# Side-chain requirements for a minibinder against a Micromonospora DUF6036 protein

The site on the DUF6036 domain-containing protein from Micromonospora poses a mixed chemical problem. It combines a nonpolar helical face, a cluster of charged side chains, a strand with exposed backbone groups and a loop containing proline and glycine. A 63-residue minibinder has to meet these different surfaces with a single small fold. All structures here are computed, and every effect on binding is a prediction drawn from them, not a measurement.

Target sequence: MLPDGWRDRLVLVESDNTQPGRGYALDPHDCVVSKLVAGREKDTKFADALLRAGLVKPGVVAERIELLVDLHPLVMKRLRDWIAAYQPGPDVS

Starting binder sequence: QRERERLRRELEEALRDQAEDNDWVIPIFENEDVSPEERERFMRAVANERVGRLLDRFDRLLQ

Backbone model:
């Protein structure tokens, strides 16, 4: 399951070792969201690592979660709760 | 320092573990006659390149 618009955010990956083909990779934020949907321990570790490294922004991840369509409300709640731990609250001093 | 080195090691481990799944890369082939073995090599090459580029971006953020 991928956030709506993911095709427009693909990143070209091309090197001498990829010839004659070309490879596209998911935008890191879309990739993180897809892994959180999958929810395996390794997928969650991947998401956490990118967030802690500063390679993805929690606010953007939260926005991409809202671009998921036709997901069960309990799955959406899980995702929203998960990313909330990486965002400061509105009443944080 | 040392905290940044630890974070980089954790990041690299997580990235390489995910690269083995090859589920975050979309191959585009101009030739439909690519063998399953060639496809696997291509997918590994793209995934490994992606890992390197993300680690490079992390290193630039530290500068």
């Amino acid at each position: 399951m991928l956030p709506d618009g993911w095709r427009d955010r693909l990143v070209l990956v091309e090197s001498d070792n990829t010839q004659p083909g070309r490879g596209y990779a998911l935008d890191p934020h879309d990739c993180v969201v897809s892994k959180l949907v999958a929810g395996r321990e390794k997928d969650t570790k991947f998401a956490d690592a990118l967030l802690r490294a500063g390679l993805v922004k929690p606010g953007v991840v939260a926005e991409r979660i809202e671009l998921l369509v036709d997901l069960h409300p309990l799955v959406m709640k899980r995702l929203r709760d998960w990313i909330a731990a990486y965002q400061p609250g509105p009443d944080v001093s | 320092q040392r905290e940044r080195e630890r974070l980089r090691r954790e990041l690299e481990e997580a990235l390489r573990d995910q690269a083995e799944d090859n589920d975050w890369v979309i191959p585009i082939f101009e030739n439909e006659d690519v063998s399953p073995e060639e496809r696997e090599r291509f997918m590994r090459a793209v995934a490994n390149e992606r890992v390197g580029r993300l680690l490079d971006r992390f290193d630039r953020l530290l500068q």

In the starting model, binder helix 1 lies against target Phe46, Ala49, Leu50, Ala53 and Leu55. A short binder strand pairs with target Arg22 and Tyr24, and binder helix 2 crosses target Val13 and Ala25. Each candidate carries mutations in the parent sequence, meaning the best binder so far.

## Helix 1, the strand and the start of helix 2

With p.Ala14Phe + p.Ile26Met, the modelled interaction gets much weaker. Binder Ala14 only grazes the target, whereas Phe14 rests on target Lys45 and Ala49. Binder Met26 still reaches target Trp6 but loses isoleucine's contact with Leu10 and its backbone hydrogen bond to Tyr24. Binder Leu11 and Gln18 also lose contacts. The large ring may displace helix 1 while the flexible methionine loosens the strand, but the two effects cannot be separated.

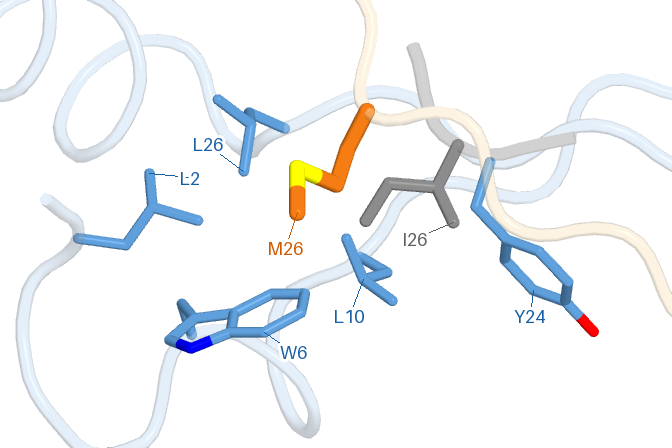
Binder p.Ile26Met, with the old side chain in gray, the new one in orange, and target residues including Trp6, Leu10 and Tyr24 in blue. Only one of the repeated predictions is pictured each time, with dashes for its possible hydrogen bonds; the text goes by what most predictions agree on, which may be fewer bonds.

Computed binding goes up with p.Leu7Ile + p.Phe42Ser. Binder position 7 shifts its contact from target Arg52 to Ala53. At binder position 42, a ring lying across target Thr18, Gly21, Arg22 and Gly23 gives way to a serine that hydrogen-bonds to the backbone of Thr18 and Gly21. A small polar group plausibly suits this exposed loop backbone, although either mutation could supply the gain. This candidate becomes the parent sequence.

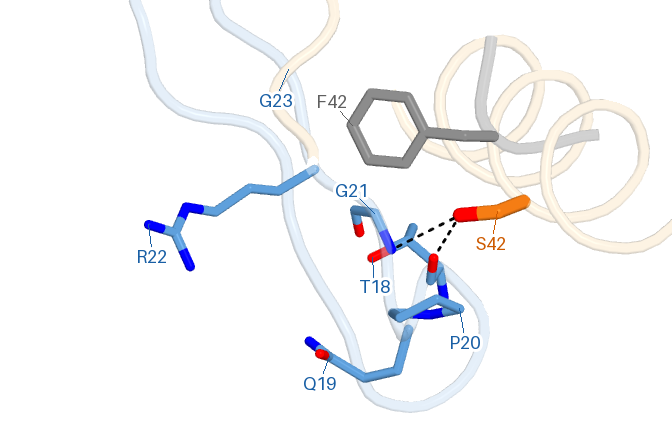
Binder p.Phe42Ser beside the target segment from Thr18 to Gly23.

The candidate p.Leu15Lys + p.Pro27Val sends computed binding sharply down. Binder Leu15 sits against target Phe46, while Lys15 finds no lasting partner, and nearby binder Leu11 lets go of target Leu50, Ala53 and Leu55. Binder Val27 gains a contact with target Gly21, where proline only skims Arg22 and Gly23. The likelier cause is a charge placed against the nonpolar face, though removing proline may also alter the strand.

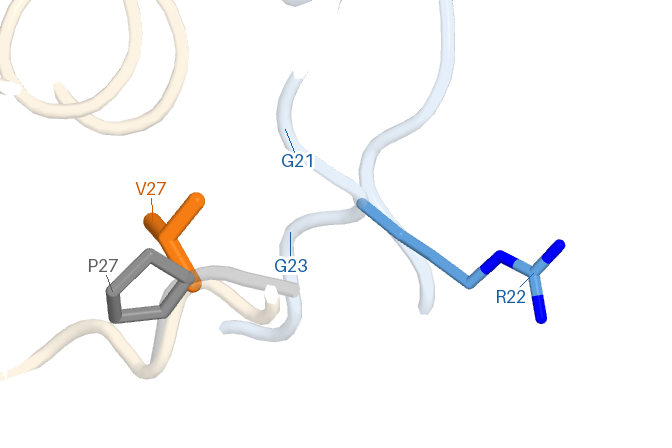
Binder p.Pro27Val with target Gly21, Arg22 and Gly23.

For p.Ser42Asn, computed binding is essentially unchanged. Binder Asn42 leans on target Pro20 and Gly21 in place of serine's hydrogen bonds. Binder Phe29 loses its hold on those same residues, while binder Glu49 gains a hydrogen bond to target Asn17. These exchanges appear to balance, which suggests that serine's particular bonds are replaceable. The parent sequence keeps Ser42.

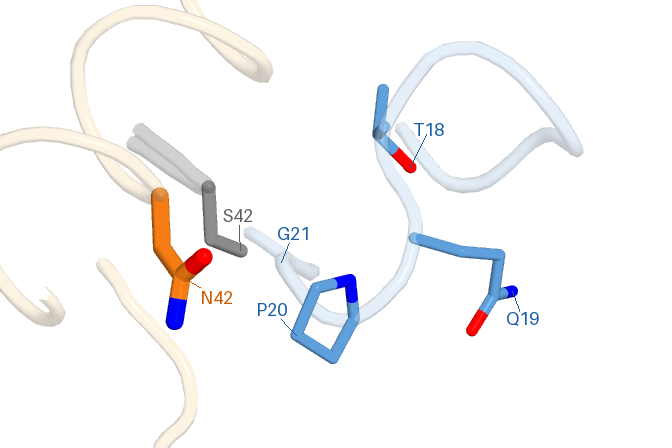
Binder p.Ser42Asn next to target Thr18, Gln19, Pro20 and Gly21.

Introducing p.Leu15Tyr + p.Ile26Leu makes the modelled interaction weaker. Binder Tyr15 retains target Phe46 and adds Leu50, and binder Leu26 keeps isoleucine's contacts, so the mutated residues' own contacts do not explain the decline. Binder Val25 does come away from target Gly23 and Ala25. One possibility is that β-branched isoleucine supports the strand better than either leucine or methionine, but neither replacement is tested alone.

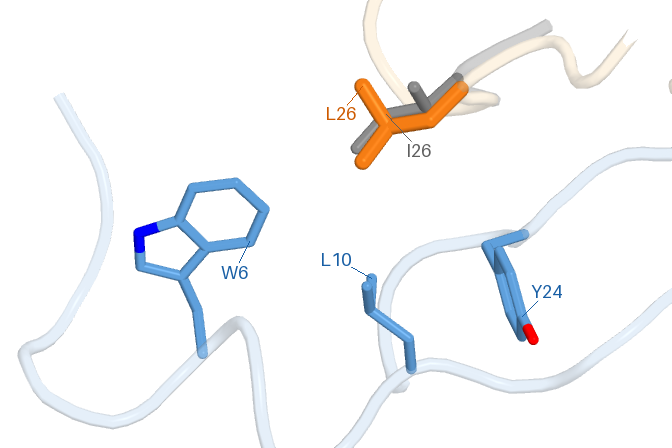
Binder p.Ile26Leu with target Trp6, Leu10 and Tyr24.

## The target strand edge and flanking polar sites

With p.Ile28Glu + p.Val46Ile, the modelled interaction gets stronger. Binder Glu28 preserves the backbone pairing with target Arg22 and adds a salt bridge to that arginine and a hydrogen bond to target Tyr24, neither of which an isoleucine side chain can form. Binder Ile46 keeps valine's contacts with target Val13, Thr18 and Arg22 and extends to Gly23. Charge pairing and fuller packing may both contribute, and both mutations enter the parent sequence.

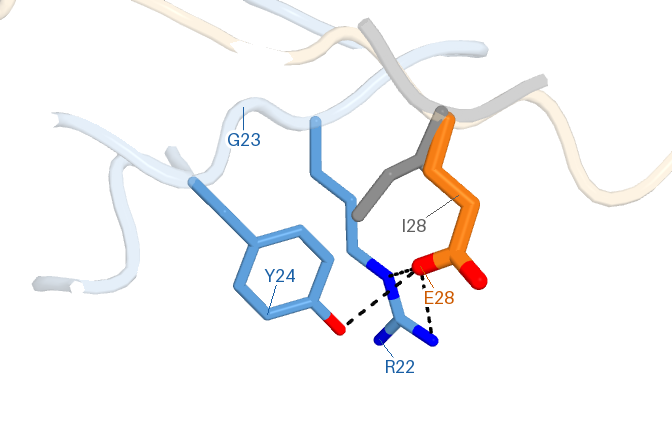
Binder p.Ile28Glu opposite target Arg22, Gly23 and Tyr24.

Computed binding goes down with p.Arg41Thr. Binder Arg41 donates hydrogen bonds to the backbone of target Asn17 and Gln19, whereas Thr41 makes no persistent contact. Binder Val25 and Phe29 also lose packing. Threonine is probably too short to span the gap to this loop.

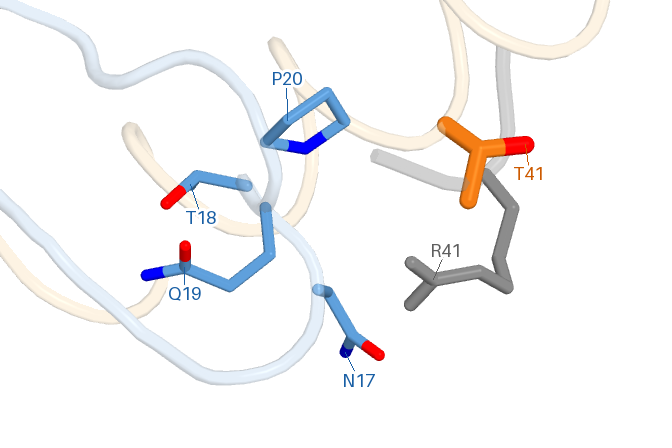
Binder p.Arg41Thr near target Asn17, Thr18, Gln19 and Pro20.

The pair p.Asp23Trp + p.Arg41Gln gives a weaker modelled interaction. Binder position 23 trades a salt bridge with target Lys35 for packing against Cys31, and binder Gln41, like threonine, fails to replace arginine's bonds to the loop. This fits a need for a long hydrogen-bond donor at position 41, while the separate cost of losing the salt bridge remains unknown.

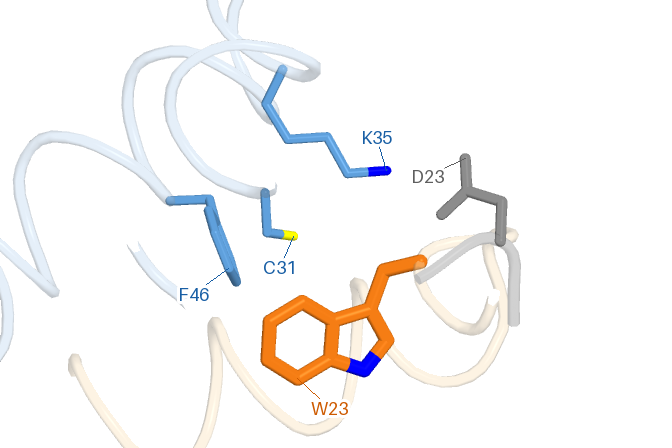
Binder p.Asp23Trp with target Cys31, Lys35 and Phe46.

## The binder C terminus and the target helical face

For p.Leu62Ala, computed binding goes down. Neither side chain at this binder position stays in touch with the target, so the contacts offer no explanation. An effect on the binder's own fold is possible.

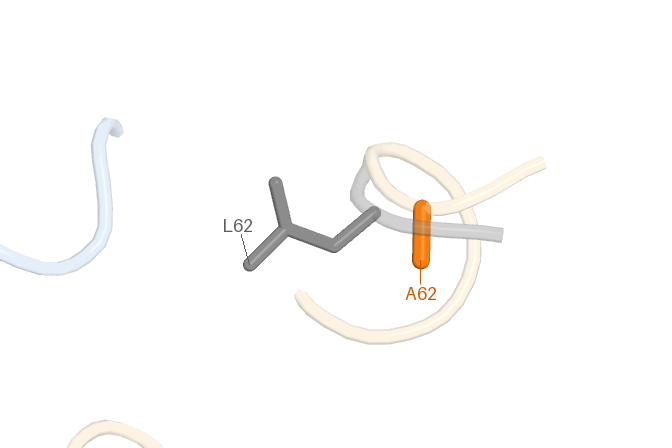
Binder p.Leu62Ala, with no target residue near enough to be drawn.

Combining p.Leu11Asn + p.Leu54Trp makes the modelled interaction far weaker. In the parent sequence, binder Leu11 nestles among target Ala49, Leu50, Ala53 and Leu55, and binder Leu54 also meets target Leu55. The candidate cannot be placed reliably on the target, so its contacts are unknown. A polar amide in the nonpolar patch, a bulky indole beside it, or both could be responsible.

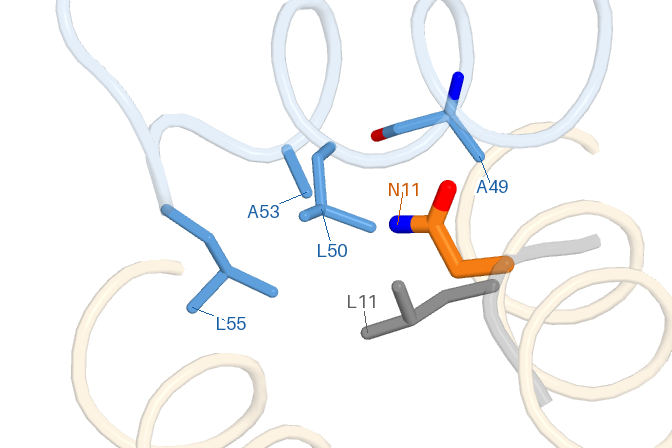
Binder p.Leu11Asn with target Ala49, Leu50, Ala53 and Leu55.

With p.Leu11Phe + p.Val25Ser, computed binding goes down steeply. Binder Phe11 touches the same target residues as leucine, although that need not mean the ring fits as well. Binder Ser25 only brushes target Tyr24 and Ala25, where valine sits against Gly23 and Ala25, and the backbone hydrogen bond between binder Trp24 and target Leu26 disappears. A poorer fit on helix 1 and a looser approach to the strand are both plausible.

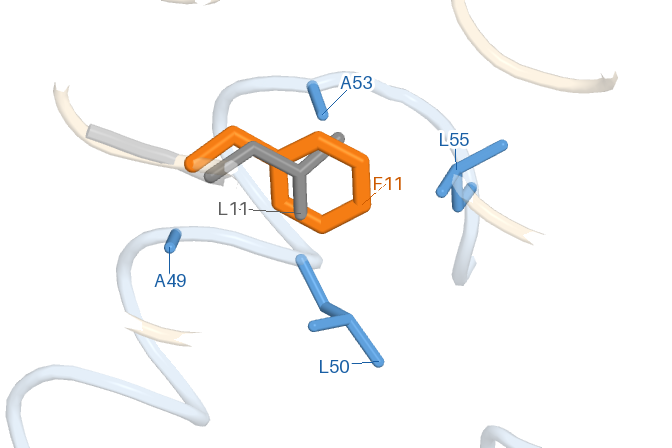
Binder p.Leu11Phe among target Ala49, Leu50, Ala53 and Leu55.

The modelled interaction gets much weaker with p.Leu11Pro + p.Arg50Lys. Of leucine's partners, binder Pro11 retains only target Ala53, and proline also tends to distort a helix because it lacks a backbone NH. Binder Lys50 stays against target Ala25 but loses arginine's hydrogen bond to the backbone of target Leu26. Disruption of helix 1 seems the larger problem, though this pair cannot establish that.

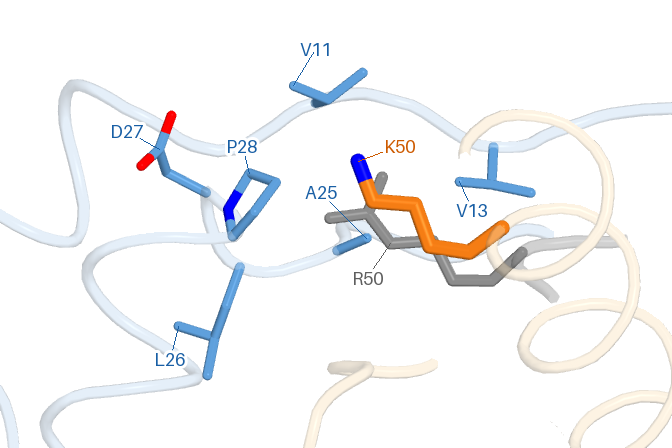
Binder p.Arg50Lys near target Val13, Ala25, Leu26 and Pro28.

## The target strands and the proline–glycine loop

The candidate p.Arg50Ile + p.Arg53Met leaves computed binding about level, and the parent sequence stands. The binder arginines' hydrogen bonds to the backbone of target Leu12, Glu14 and Leu26 are gone. Binder Ile50 now covers target Val13 as well as Ala25, and binder Met53 maintains contact with Val13. Nonpolar packing appears to compensate, which makes the lost bond at position 50 a less likely explanation for the preceding result.

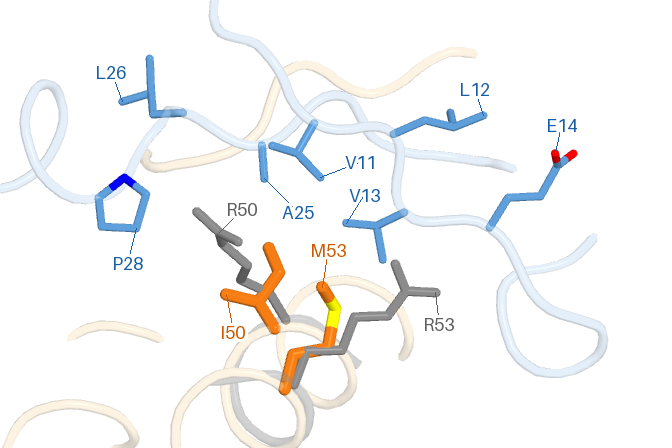
Binder p.Arg50Ile + p.Arg53Met with target Leu12, Val13, Glu14, Ala25 and Leu26.

With p.Phe29Tyr, the modelled interaction gets weaker. Binder Phe29 lies on target Pro20 and Gly21, whereas Tyr29 hardly reaches Gly21. Binder Val34 also loses target Pro20, and binder Arg41 loses its bond to target Asn17. The added hydroxyl may shift the ring and unsettle neighboring contacts around the loop.

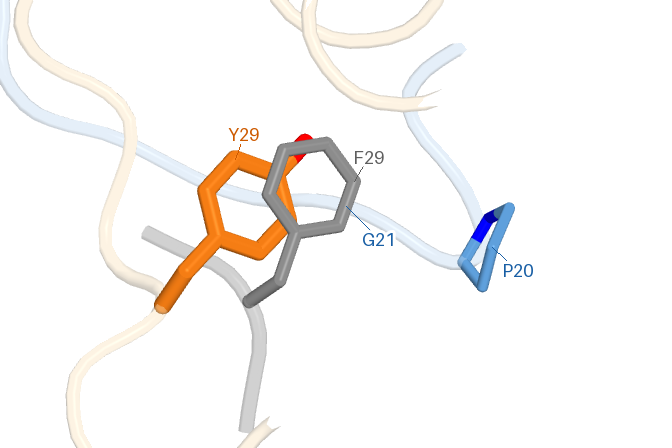
Binder p.Phe29Tyr beside target Pro20 and Gly21.

Computed binding goes down for p.Val25Ile + p.Phe29Asn. Binder Ile25 keeps target Ala25 but not Gly23, and binder Asn29 has no stable partner. Binder Val34 and Arg41 suffer the same losses as with tyrosine, and binder Glu28 loses its hydrogen bond to target Tyr24. The recurring pattern suggests that phenylalanine helps position its neighbors, although Ile25 may share the cost.

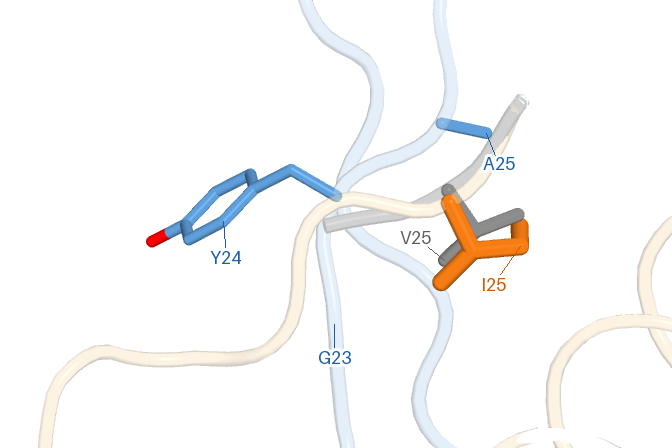
Binder p.Val25Ile with target Gly23, Tyr24 and Ala25.

## Charged side chains around the interface

The mutation p.Asp17Glu makes no appreciable difference to the modelled interaction. Binder Asp17 hydrogen-bonds through its backbone to target Lys42, while Glu17 rests against that lysine. Both keep a negative charge near it, which may explain the tolerance. Asp17 stays in the parent sequence.

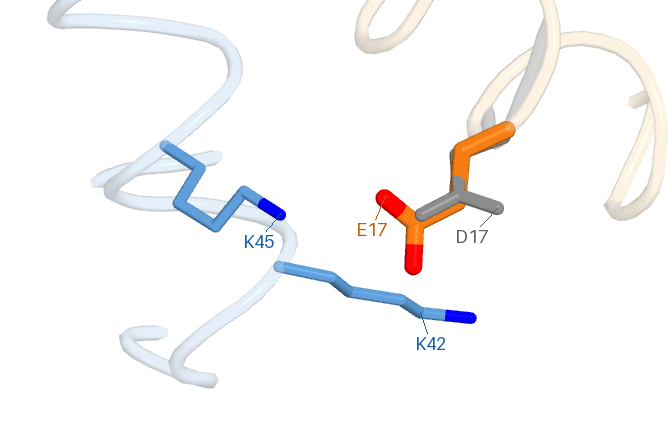
Binder p.Asp17Glu near target Lys42 and Lys45.

With p.Arg57Ala, computed binding goes up. Binder Arg57 lies against target Leu55, which Ala57 scarcely reaches. Elsewhere, binder Asp21 gains a salt bridge to target Lys35 while nearing the like-charged Asp43, and binder Ile46 gains target Gly21. Binder Trp24 loses target Leu26 and Cys31, and binder Val25 loses target Gly23. These mixed changes do not clearly explain the gain, though removing a large charged group beside a leucine may help. Ala57 joins the parent sequence.

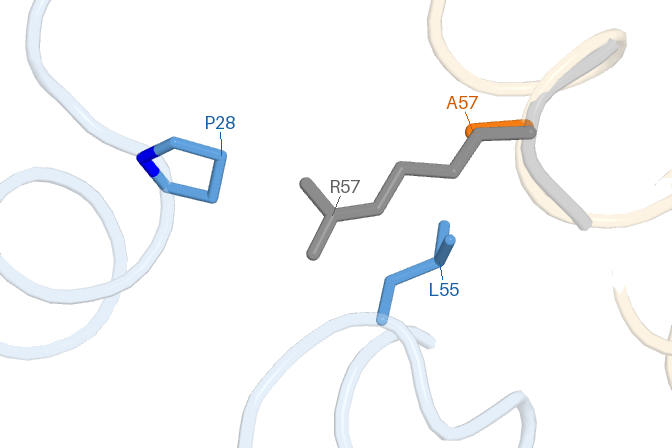
Binder p.Arg57Ala with target Pro28 and Leu55.

For p.Glu28Gln, the modelled interaction gets much weaker. Binder Gln28 keeps the backbone pairing with target Arg22 and the contact with Tyr24, but loses both the salt bridge and the packing against Arg22. Because glutamine is nearly the same size as glutamate, this single mutation points to the negative charge as the important feature. Glu28 is retained.

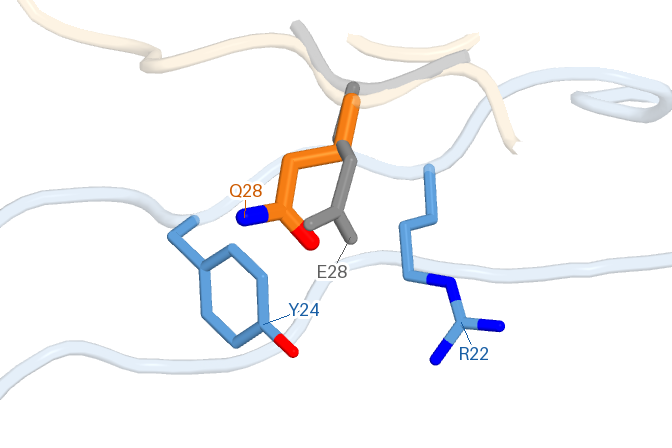
Binder p.Glu28Gln opposite target Arg22 and Tyr24.

## The whole interface

The best design carries p.Leu7Ile + p.Ile28Glu + p.Phe42Ser + p.Val46Ile + p.Arg57Ala. Its modelled interaction is much stronger than that of the starting binder, and its interface is predicted with confidence.

Final binder sequence: QRERERIRRELEEALRDQAEDNDWVIPEFENEDVSPEERERSMRAIANERVGRLLDAFDRLLQ

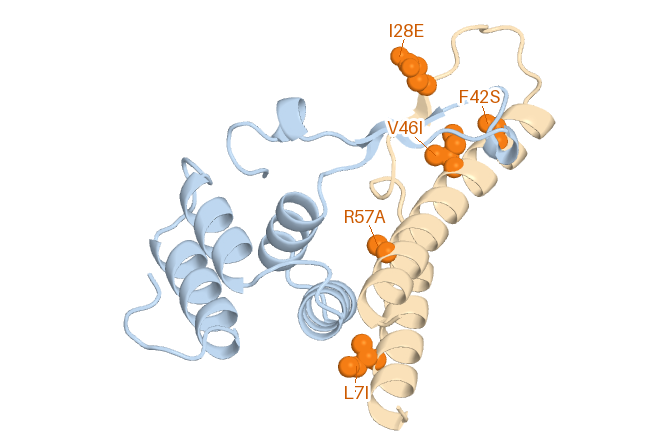
The final complex, with the target in pale blue, the binder in pale orange and the side chains that differ from the start as orange spheres.

On the target's helical face, the predictions favor leucine at binder positions 11 and 15. Candidates with polar, charged, aromatic or proline replacements there all fare worse, although each carries a second mutation. Along the target strand, they favor backbone pairing through binder positions 26 and 28, with isoleucine retained at 26 and, most clearly, a negative charge at 28 facing target Arg22. The best model also keeps acidic binder residues at 17, 21 and 23 beside target Lys35, Arg40 and Lys42.

Around the target's proline–glycine loop, the predictions favor a long hydrogen-bond donor, arginine, at binder position 41 and a nonpolar ring, phenylalanine, at 29. Serine and asparagine serve about equally at binder position 42, and isoleucine at 7 and 46 is supported only as part of paired changes. Binder positions 50 and 53 accept nonpolar replacements together, 57 does better with alanine than arginine, and 62 does better with leucine than alanine despite lying off the interface. The changes to avoid, on these predictions, are those that put polarity on the nonpolar face, shorten the reach to the loop backbone or neutralize the partner of target Arg22.